# Nanobody variants against a Methylobacterium helix-turn-helix transcriptional regulator

Target, a helix-turn-helix transcriptional regulator from Methylobacterium: MDIELAARQLEALGNPTRLKVYRALAGAGREGLPVGELQRRVGIPASTLSHHLRRLIETGLAVQERQATTLLSRAVQPAMRSLVAFLAEGCGVD

Starting nanobody, numbered sequentially along the chain: QVQLQESGGGLVQAGESLRLSCAASGGTLSNNFMGWFRQAPGKEREFVASINPLGVPYYAMDFVKGRFTISRDNSKNTLYLQMNSLKPEDTAVYYCAALEGLIIIRRPDNVDYWGQGTQVTVSS

The predicted pose of the binder on its target:
């Protein structure tokens, strides 16, 4: 894993609201959520959500995918697992 | 305006490697998702891999993971596909693709710009 990418992903997750957005996407599984449902779950204005979601997408922690007329957002679970593994290298955690 | 040109295809033996390149002209693609698709004879064009503007890769379900590596060099406006351990099943025309914005490329109908394609033939 590239340390520059890891640093950008940590910076993206270092905001409480953006961390809530990430966790809502992660909890929704592979199908993801439309923006209205994500907004409802996190409880923030749409423009605020768009900004946070863009920050997650730019670092590869989330993606948006068009399916027919719907734009779905989802967490990229392998990216999170790679980040956690990178941070845990040489750390004796139980 | 944006034009994509693939190169690096050819005839190879099974187990060999190829590196495909895609040069962009008529505009910069540094803020775009880019990707590779392939089309075998008689089949639909299928997703191989894509890469976001920051170089984060996304591969088609596990069938190419570990053998193929997508990368980009924004200073050269160029996309690459390193293909290792090639199999006859990899025989196809390979297409460079780009999409404006941050929507992931995974389907042909989401692609804004296509290259002309480069033939890869893998003999057993």
């Amino acid at each position: 894993m590239d340390i520059e990418l890891a640093a950008r992903q940590l910076e993206a997750l270092g905001n409480p609201t953006r961390l809530k957005v990430y966790r809502a996407l992660a909890g929704a599984g592979r199908e993801g959520l439309p923006v209205g449902e994500l907004q409802r779950r996190v409880g923030i204005p749409a423009s605020t959500l768009s900004h946070h979601l863009r920050r997650l997408i730019e670092t590869g922690l989330a993606v948006q995918e068009r399916q027919a007329t719907t734009l779905l957002s989802r967490a990229v679970q392998p990216a999170m697992r790679s980040l956690v593994a990178f941070l845990a290298e040489g750390c004796g955690v139980d | 305006q944006v034009q994509l040109q693939e190169s690096g295809g050819g005839l190879v033996q099974a187990g060999e490697s190829l590196r495909l390149s895609c040069a962009a002209s008529g505009g910069t693609l540094s803020n775009n998702f880019m990707g590779w698709f392939r089309q075998a004879p008689g089949k639909e064009r299928e997703f191989v891999a894509s890469i976001n503007p920051l170089g984060v890769p996304y591969y088609a379900m596990d069938f190419v993971k570990g053998r193929f590596t997508i990368s980009r060099d924004n200073s050269k406006n160029t996309l690459y596909l390193q293909m290792n351990s090639l199999k006859p099943e990899d025989t196809a025309v390979y297409y460079c693709a780009a999409l404006e914005g941050l929507i992931i490329i995974r389907r042909p109908d989401n692609v804004d710009y296509w290259g002309q394609g480069t033939q890869v033939t893998v003999s057993s």

All structures and changes in binding described here are computed predictions, not measurements.

1. The variant with V56Y in CDR2 and N110Q in CDR3 is predicted to bind worse than the starting nanobody. Neither sequence is placed reliably on the target, so there are no contacts to explain the difference. The starting nanobody remains the parent sequence.

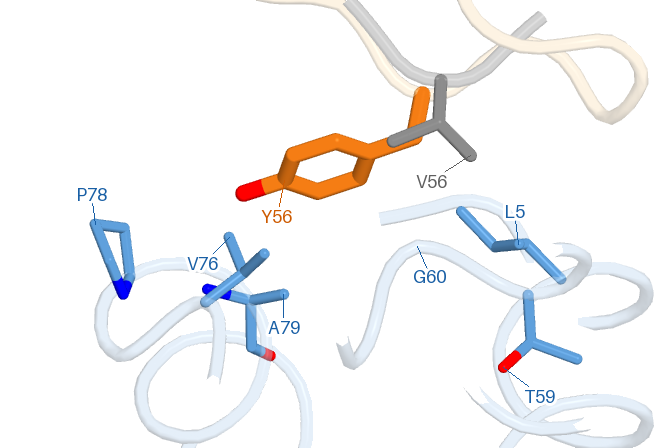
V56Y near target L5, T59, G60 and V76, with the old side chain in gray, the new one in orange and target residues in blue. Throughout, dashed lines are the polar contacts of just the one model drawn; the text goes by what most predictions agree on, which may be fewer bonds.

2. With V56I in CDR2 and R106Y and N110L in CDR3, computed binding goes down. The binding mode is still uncertain, and the loss cannot be assigned to any one change. All three are dropped.

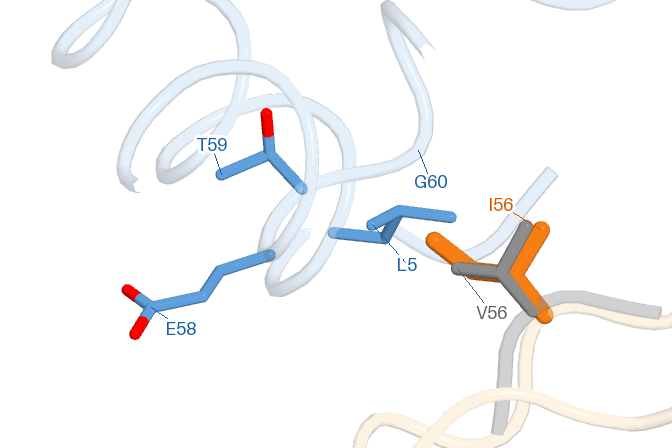
V56I near target L5, E58, T59 and G60.

3. F33L, in CDR1, is predicted to bind far better. The nanobody now takes a well-defined position on the target, using CDR2 and CDR3, yet L33 makes no consistent contact itself. The effect is presumably indirect: a smaller, non-aromatic side chain may let the neighboring loops settle into a shape that fits. F33L enters the parent sequence.

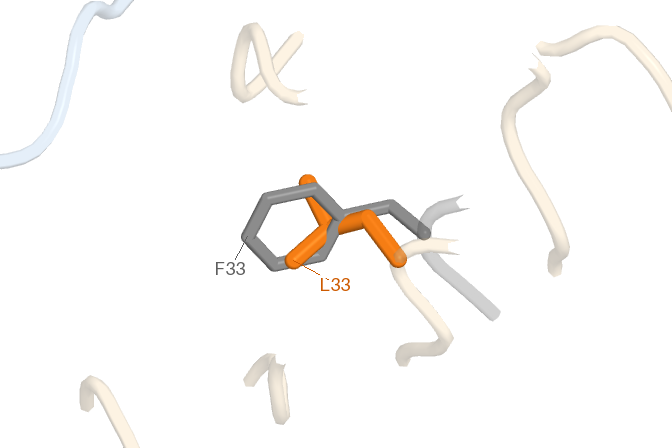
F33L, with no target residue close enough to show.

4. Combining V56E and Y58F in CDR2 is computed to be highly unfavorable. In the parent sequence, V56 rests against target L5 and G60, and Y58 against target V63 and V76, while the variant has no reliable placement. Glutamate brings a charge to a largely nonpolar spot, and phenylalanine lacks the tyrosine hydroxyl. Either could be costly, and neither is kept.

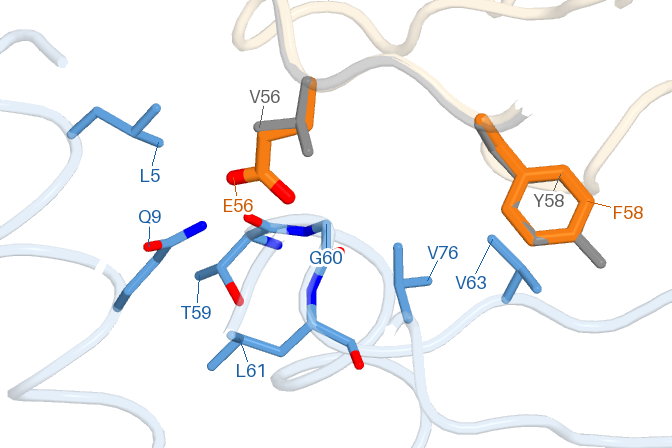
V56E and Y58F overlaid on the parent pose, with target L5, G60, V63 and V76.

5. V56H with the CDR3 change I103R gives a much poorer predicted binder. The parent's V56 meets target L5 and G60, and its I103 lies against target strand residues Q64, E65 and L71. The variant no longer docks in a defined way, perhaps because larger, polar side chains fit poorly where compact hydrophobic ones sit. The parent sequence stands.

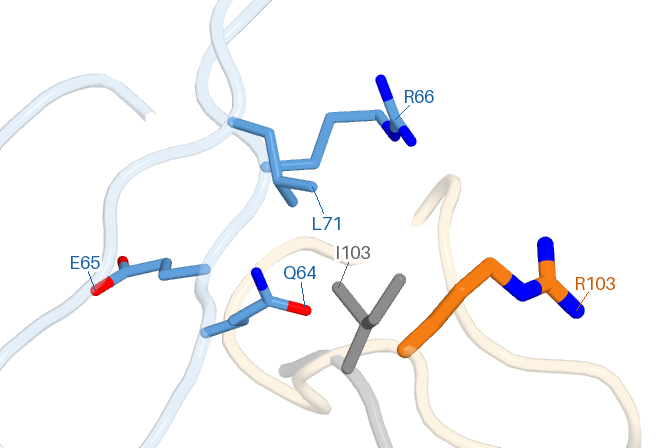
I103R overlaid on the parent pose, with target Q64, E65, R66 and L71.

6. The variant carrying Y58W in CDR2 and L102E in CDR3 is expected to be a much weaker binder. Before the changes, Y58 contacts target V63 and V76, and L102 contacts I57 and E58 on a target helix. Afterwards the pose is too uncertain to read. Tryptophan may be too bulky for the valine patch, and glutamate may be repelled by target E58. Both changes are discarded.

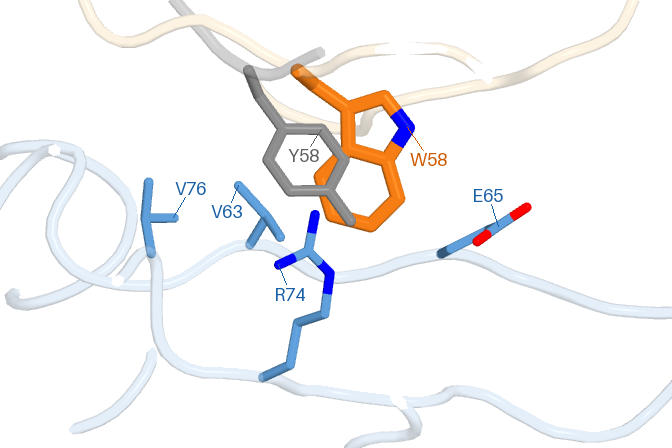
Y58W near target V63, E65, R74 and V76.

7. L54F, in CDR2, is predicted to bind worse and is not kept. L54 sits against target helix residues L5 and R8, whereas the F54 variant has no dependable pose. Both side chains are hydrophobic, which suggests that size and shape matter at this site.

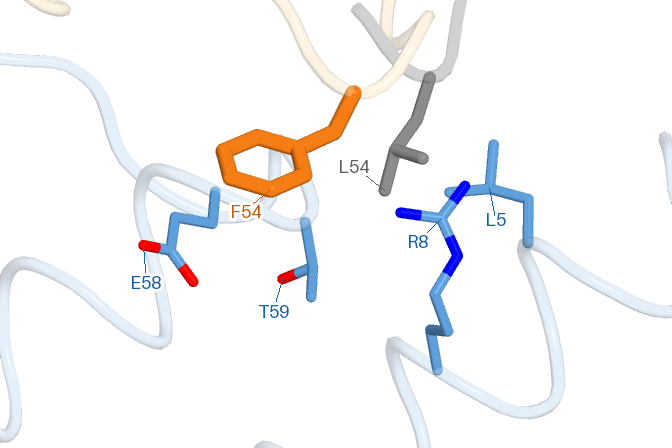
L54F near target L5, R8, E58 and T59.

8. With L99F, R106H and D112M, all in CDR3, computed binding goes up. R106 lies against target E65 and forms a salt bridge with it, and H106 replaces these contacts with a hydrogen bond to the same glutamate. The salt bridge therefore appears dispensable. Positions 99 and 112 have no lasting target contact before or after, but could influence the loop's shape. The gain belongs to the three changes together, and all join the parent sequence.

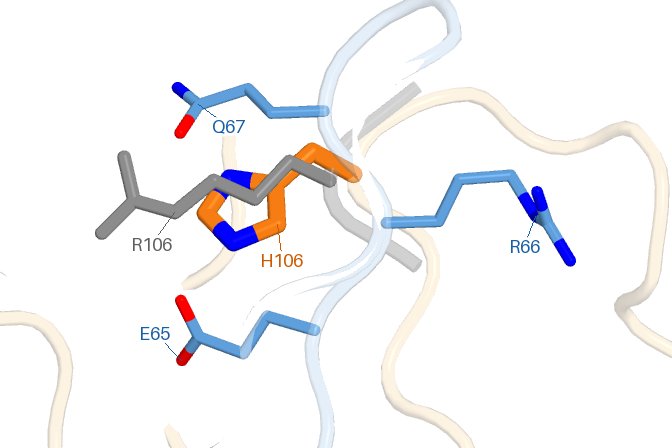
R106H near target E65, R66 and Q67.

9. L29I in CDR1, with E100K and I105T in CDR3, leaves predicted binding about the same. Positions 29 and 100 make no consistent contact in either sequence, and position 105 only grazes target R66 as isoleucine or threonine. Nanobody I103 loses its contact with target E65, with no evident net cost. The parent sequence is unchanged.

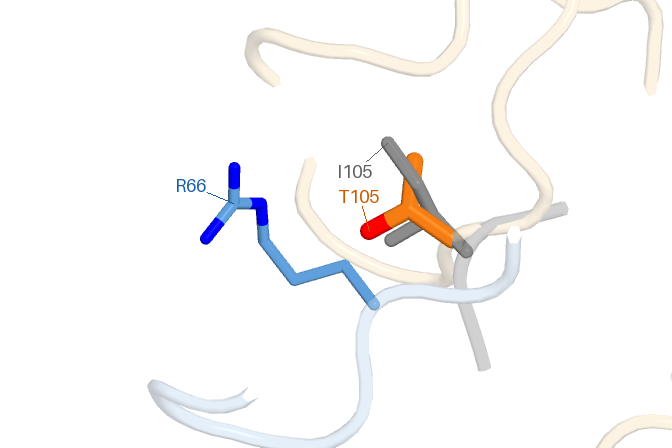
I105T beside target R66.

10. The CDR2 pair L54V and P57L is computed to be strongly unfavorable. The parent's L54 leans on target L5 and R8 and its P57 brushes target V76, but the variant cannot be placed with confidence. Valine may be too short to reach the helix, and losing proline may loosen the loop. Neither change is carried forward.

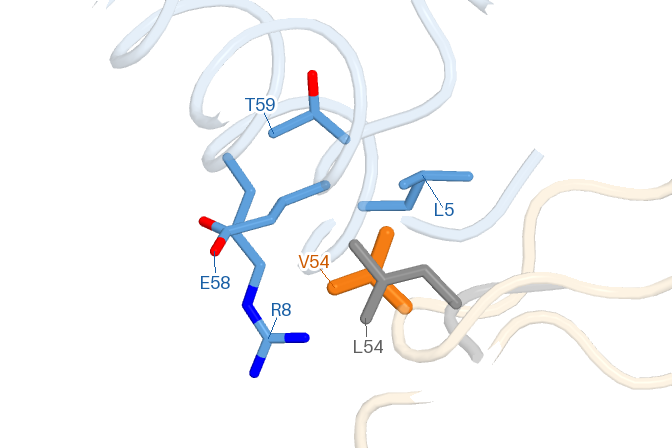
L54V near target L5, R8, E58 and T59.

11. E100K on its own gives a poorer predicted binder and is dropped. Neither side chain has a stable contact with the target. Nanobody I103 loses touch with target E65, but this also happens in variant 9, so the contacts do not explain the result. The comparison suggests that L29I, I105T or both offset the cost of E100K in that variant.

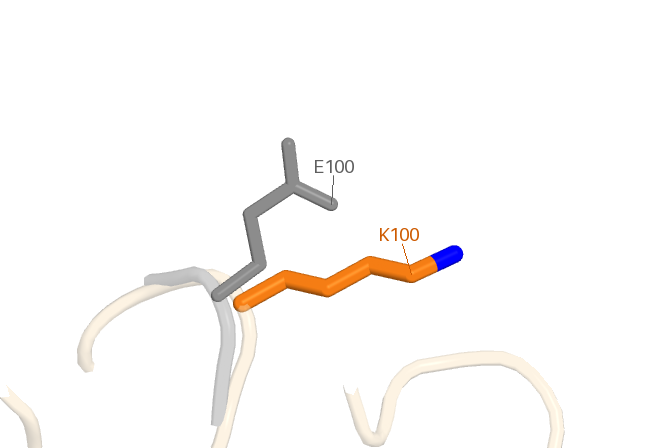
E100K, with no target residue close enough to show.

12. L54F together with I104V in CDR3 is predicted to bind far worse. In the parent sequence, the I104 backbone hydrogen-bonds to the backbone of target Q64 and R66, as paired β-strands do, while its side chain covers target V63 and E65. The variant has no well-defined pose. Valine's shorter side chain may support this pairing less well, although L54F, which alters the contact with target L5 and R8, is already unfavorable in variant 7. The parent sequence is retained.

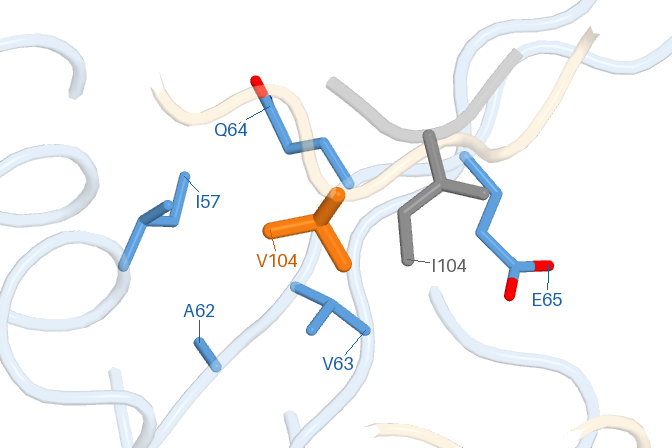
I104V overlaid on the parent pose, with target I57, V63, Q64 and E65.

13. With L54W and I104K, computed binding goes down sharply. The parent's contacts, from L54 to target L5 and R8 and from I104 to the target strand, give way to an uncertain placement. Tryptophan may crowd the helix, and lysine would put a charge beside the nonpolar target V63. Their effects cannot be separated, and both are left out.

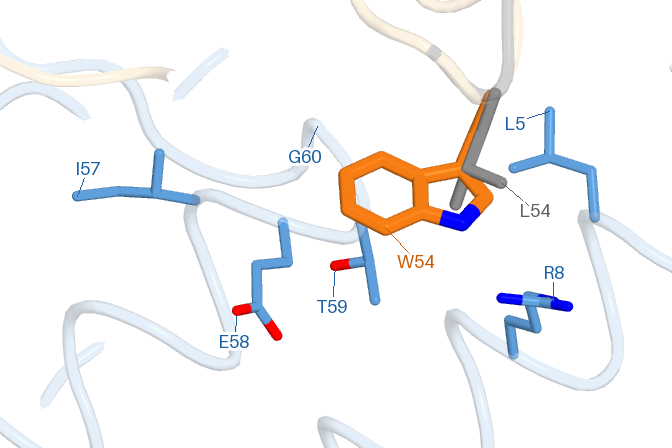
L54W overlaid on the parent pose, with target L5, R8, E58 and T59.

14. The variant with I105T and P108G in CDR3 is expected to be a much stronger binder. T105 only skims target R66, as I105 does, and position 108 has no regular contact as proline or glycine. Elsewhere, nanobody L54 gains a contact with target T59, and nanobody I103 loses its contact with target E65. These small shifts do not readily explain so large a gain. Glycine may free the loop to adopt a better conformation, and threonine may suit a lightly buried position, but neither is tested alone. Both enter the parent sequence.

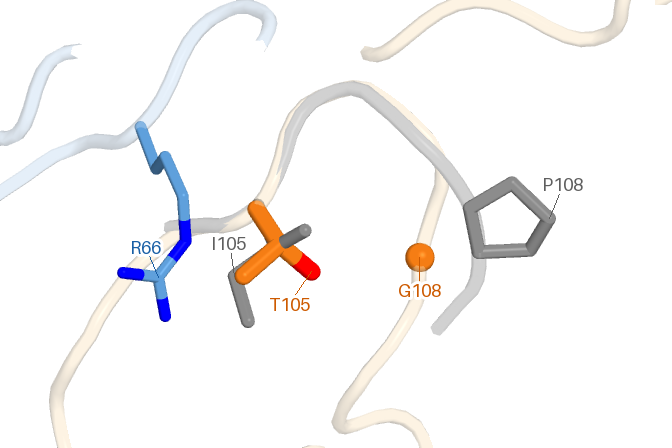
I105T and P108G, with target R66.

15. L54I, L102M and I104T together make a far poorer predicted binder. I54 keeps leucine's contacts with target L5, R8 and T59. Where L102 sits firmly against target I57 and E58, M102 only brushes target I57 and Q64. T104 keeps the backbone hydrogen bonds and the contact with target E65 but loses target V63, and nanobody H106 gains packing against target E65. Reduced hydrophobic contact at 102 and 104 is a plausible cause, suggesting that backbone pairing alone is not enough. None of the changes is kept.

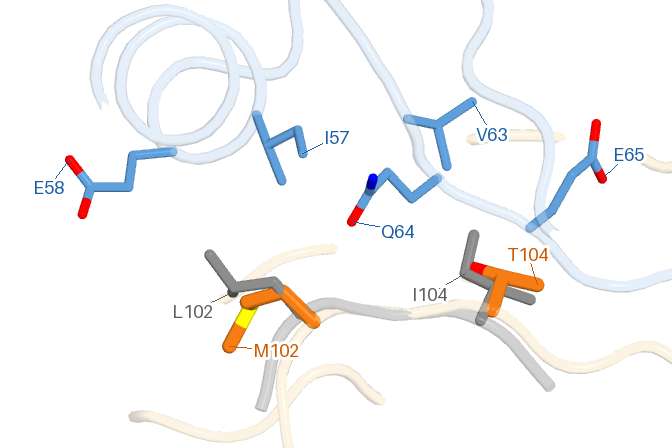
I104T and L102M near target I57, E58, V63, Q64 and E65.

16. L54N is computed to be unfavorable. L54 nestles against target L5, R8 and T59. N54 still touches target L5, but trades the other packing for hydrogen bonds to target R8 and the backbone of target E58. These bonds apparently do not repay the lost nonpolar contact and the cost of removing water from an amide. L54 stays.

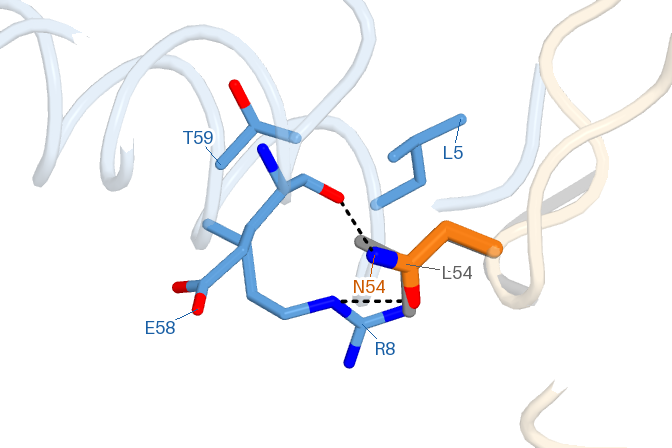
L54N near target L5, R8, E58 and T59.

The best design is variant 14, which carries F33L, L99F, I105T, R106H, P108G and D112M. It has a confidently modelled interface and is predicted to bind far better than the starting nanobody.

Final sequence: QVQLQESGGGLVQAGESLRLSCAASGGTLSNNLMGWFRQAPGKEREFVASINPLGVPYYAMDFVKGRFTISRDNSKNTLYLQMNSLKPEDTAVYYCAAFEGLIITHRGDNVMYWGQGTQVTVSS

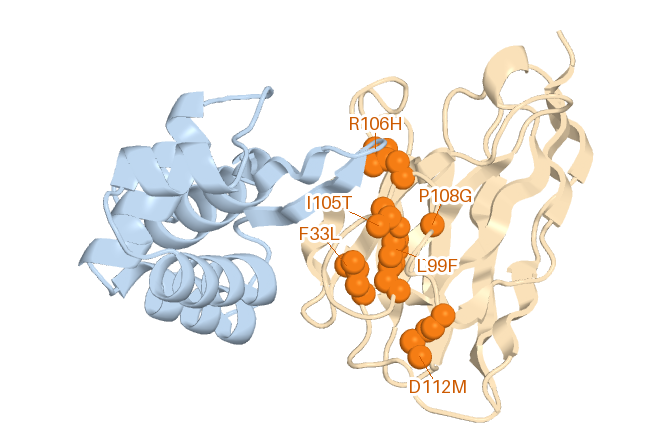
The final complex, with the target in pale blue, the nanobody in pale orange and the side chains that differ from the start as orange spheres.

Against this target, the predictions favor a CDR3 that pairs with the strand running from target V63 to Q67. Nanobody I104 and H106 supply the backbone hydrogen bonds. Aliphatic side chains support them: L102 on target I57 and E58, I103 on target Q64, and I104 on target V63 and E65. Position 106 suits a hydrogen-bonding side chain, with histidine reaching target E65 and Q67.

In CDR2, the predictions favor leucine at 54 against target L5, R8 and T59, and a small nonpolar valine at 56 against target L5 and G60. Tyrosine at 58 covers target V63 and V76 and hydrogen-bonds to target E65. Framework M61 adds a contact with target R30. Positions with little direct contact matter too, since the largest predicted gains come from F33L and from I105T with P108G.

The predictions argue against L54F, L54N and E100K, each unfavorable alone. They also disfavor new charges at 56 and 102–104, extra bulk at 56 and 58, and smaller side chains at 104, although that evidence comes only from combined changes.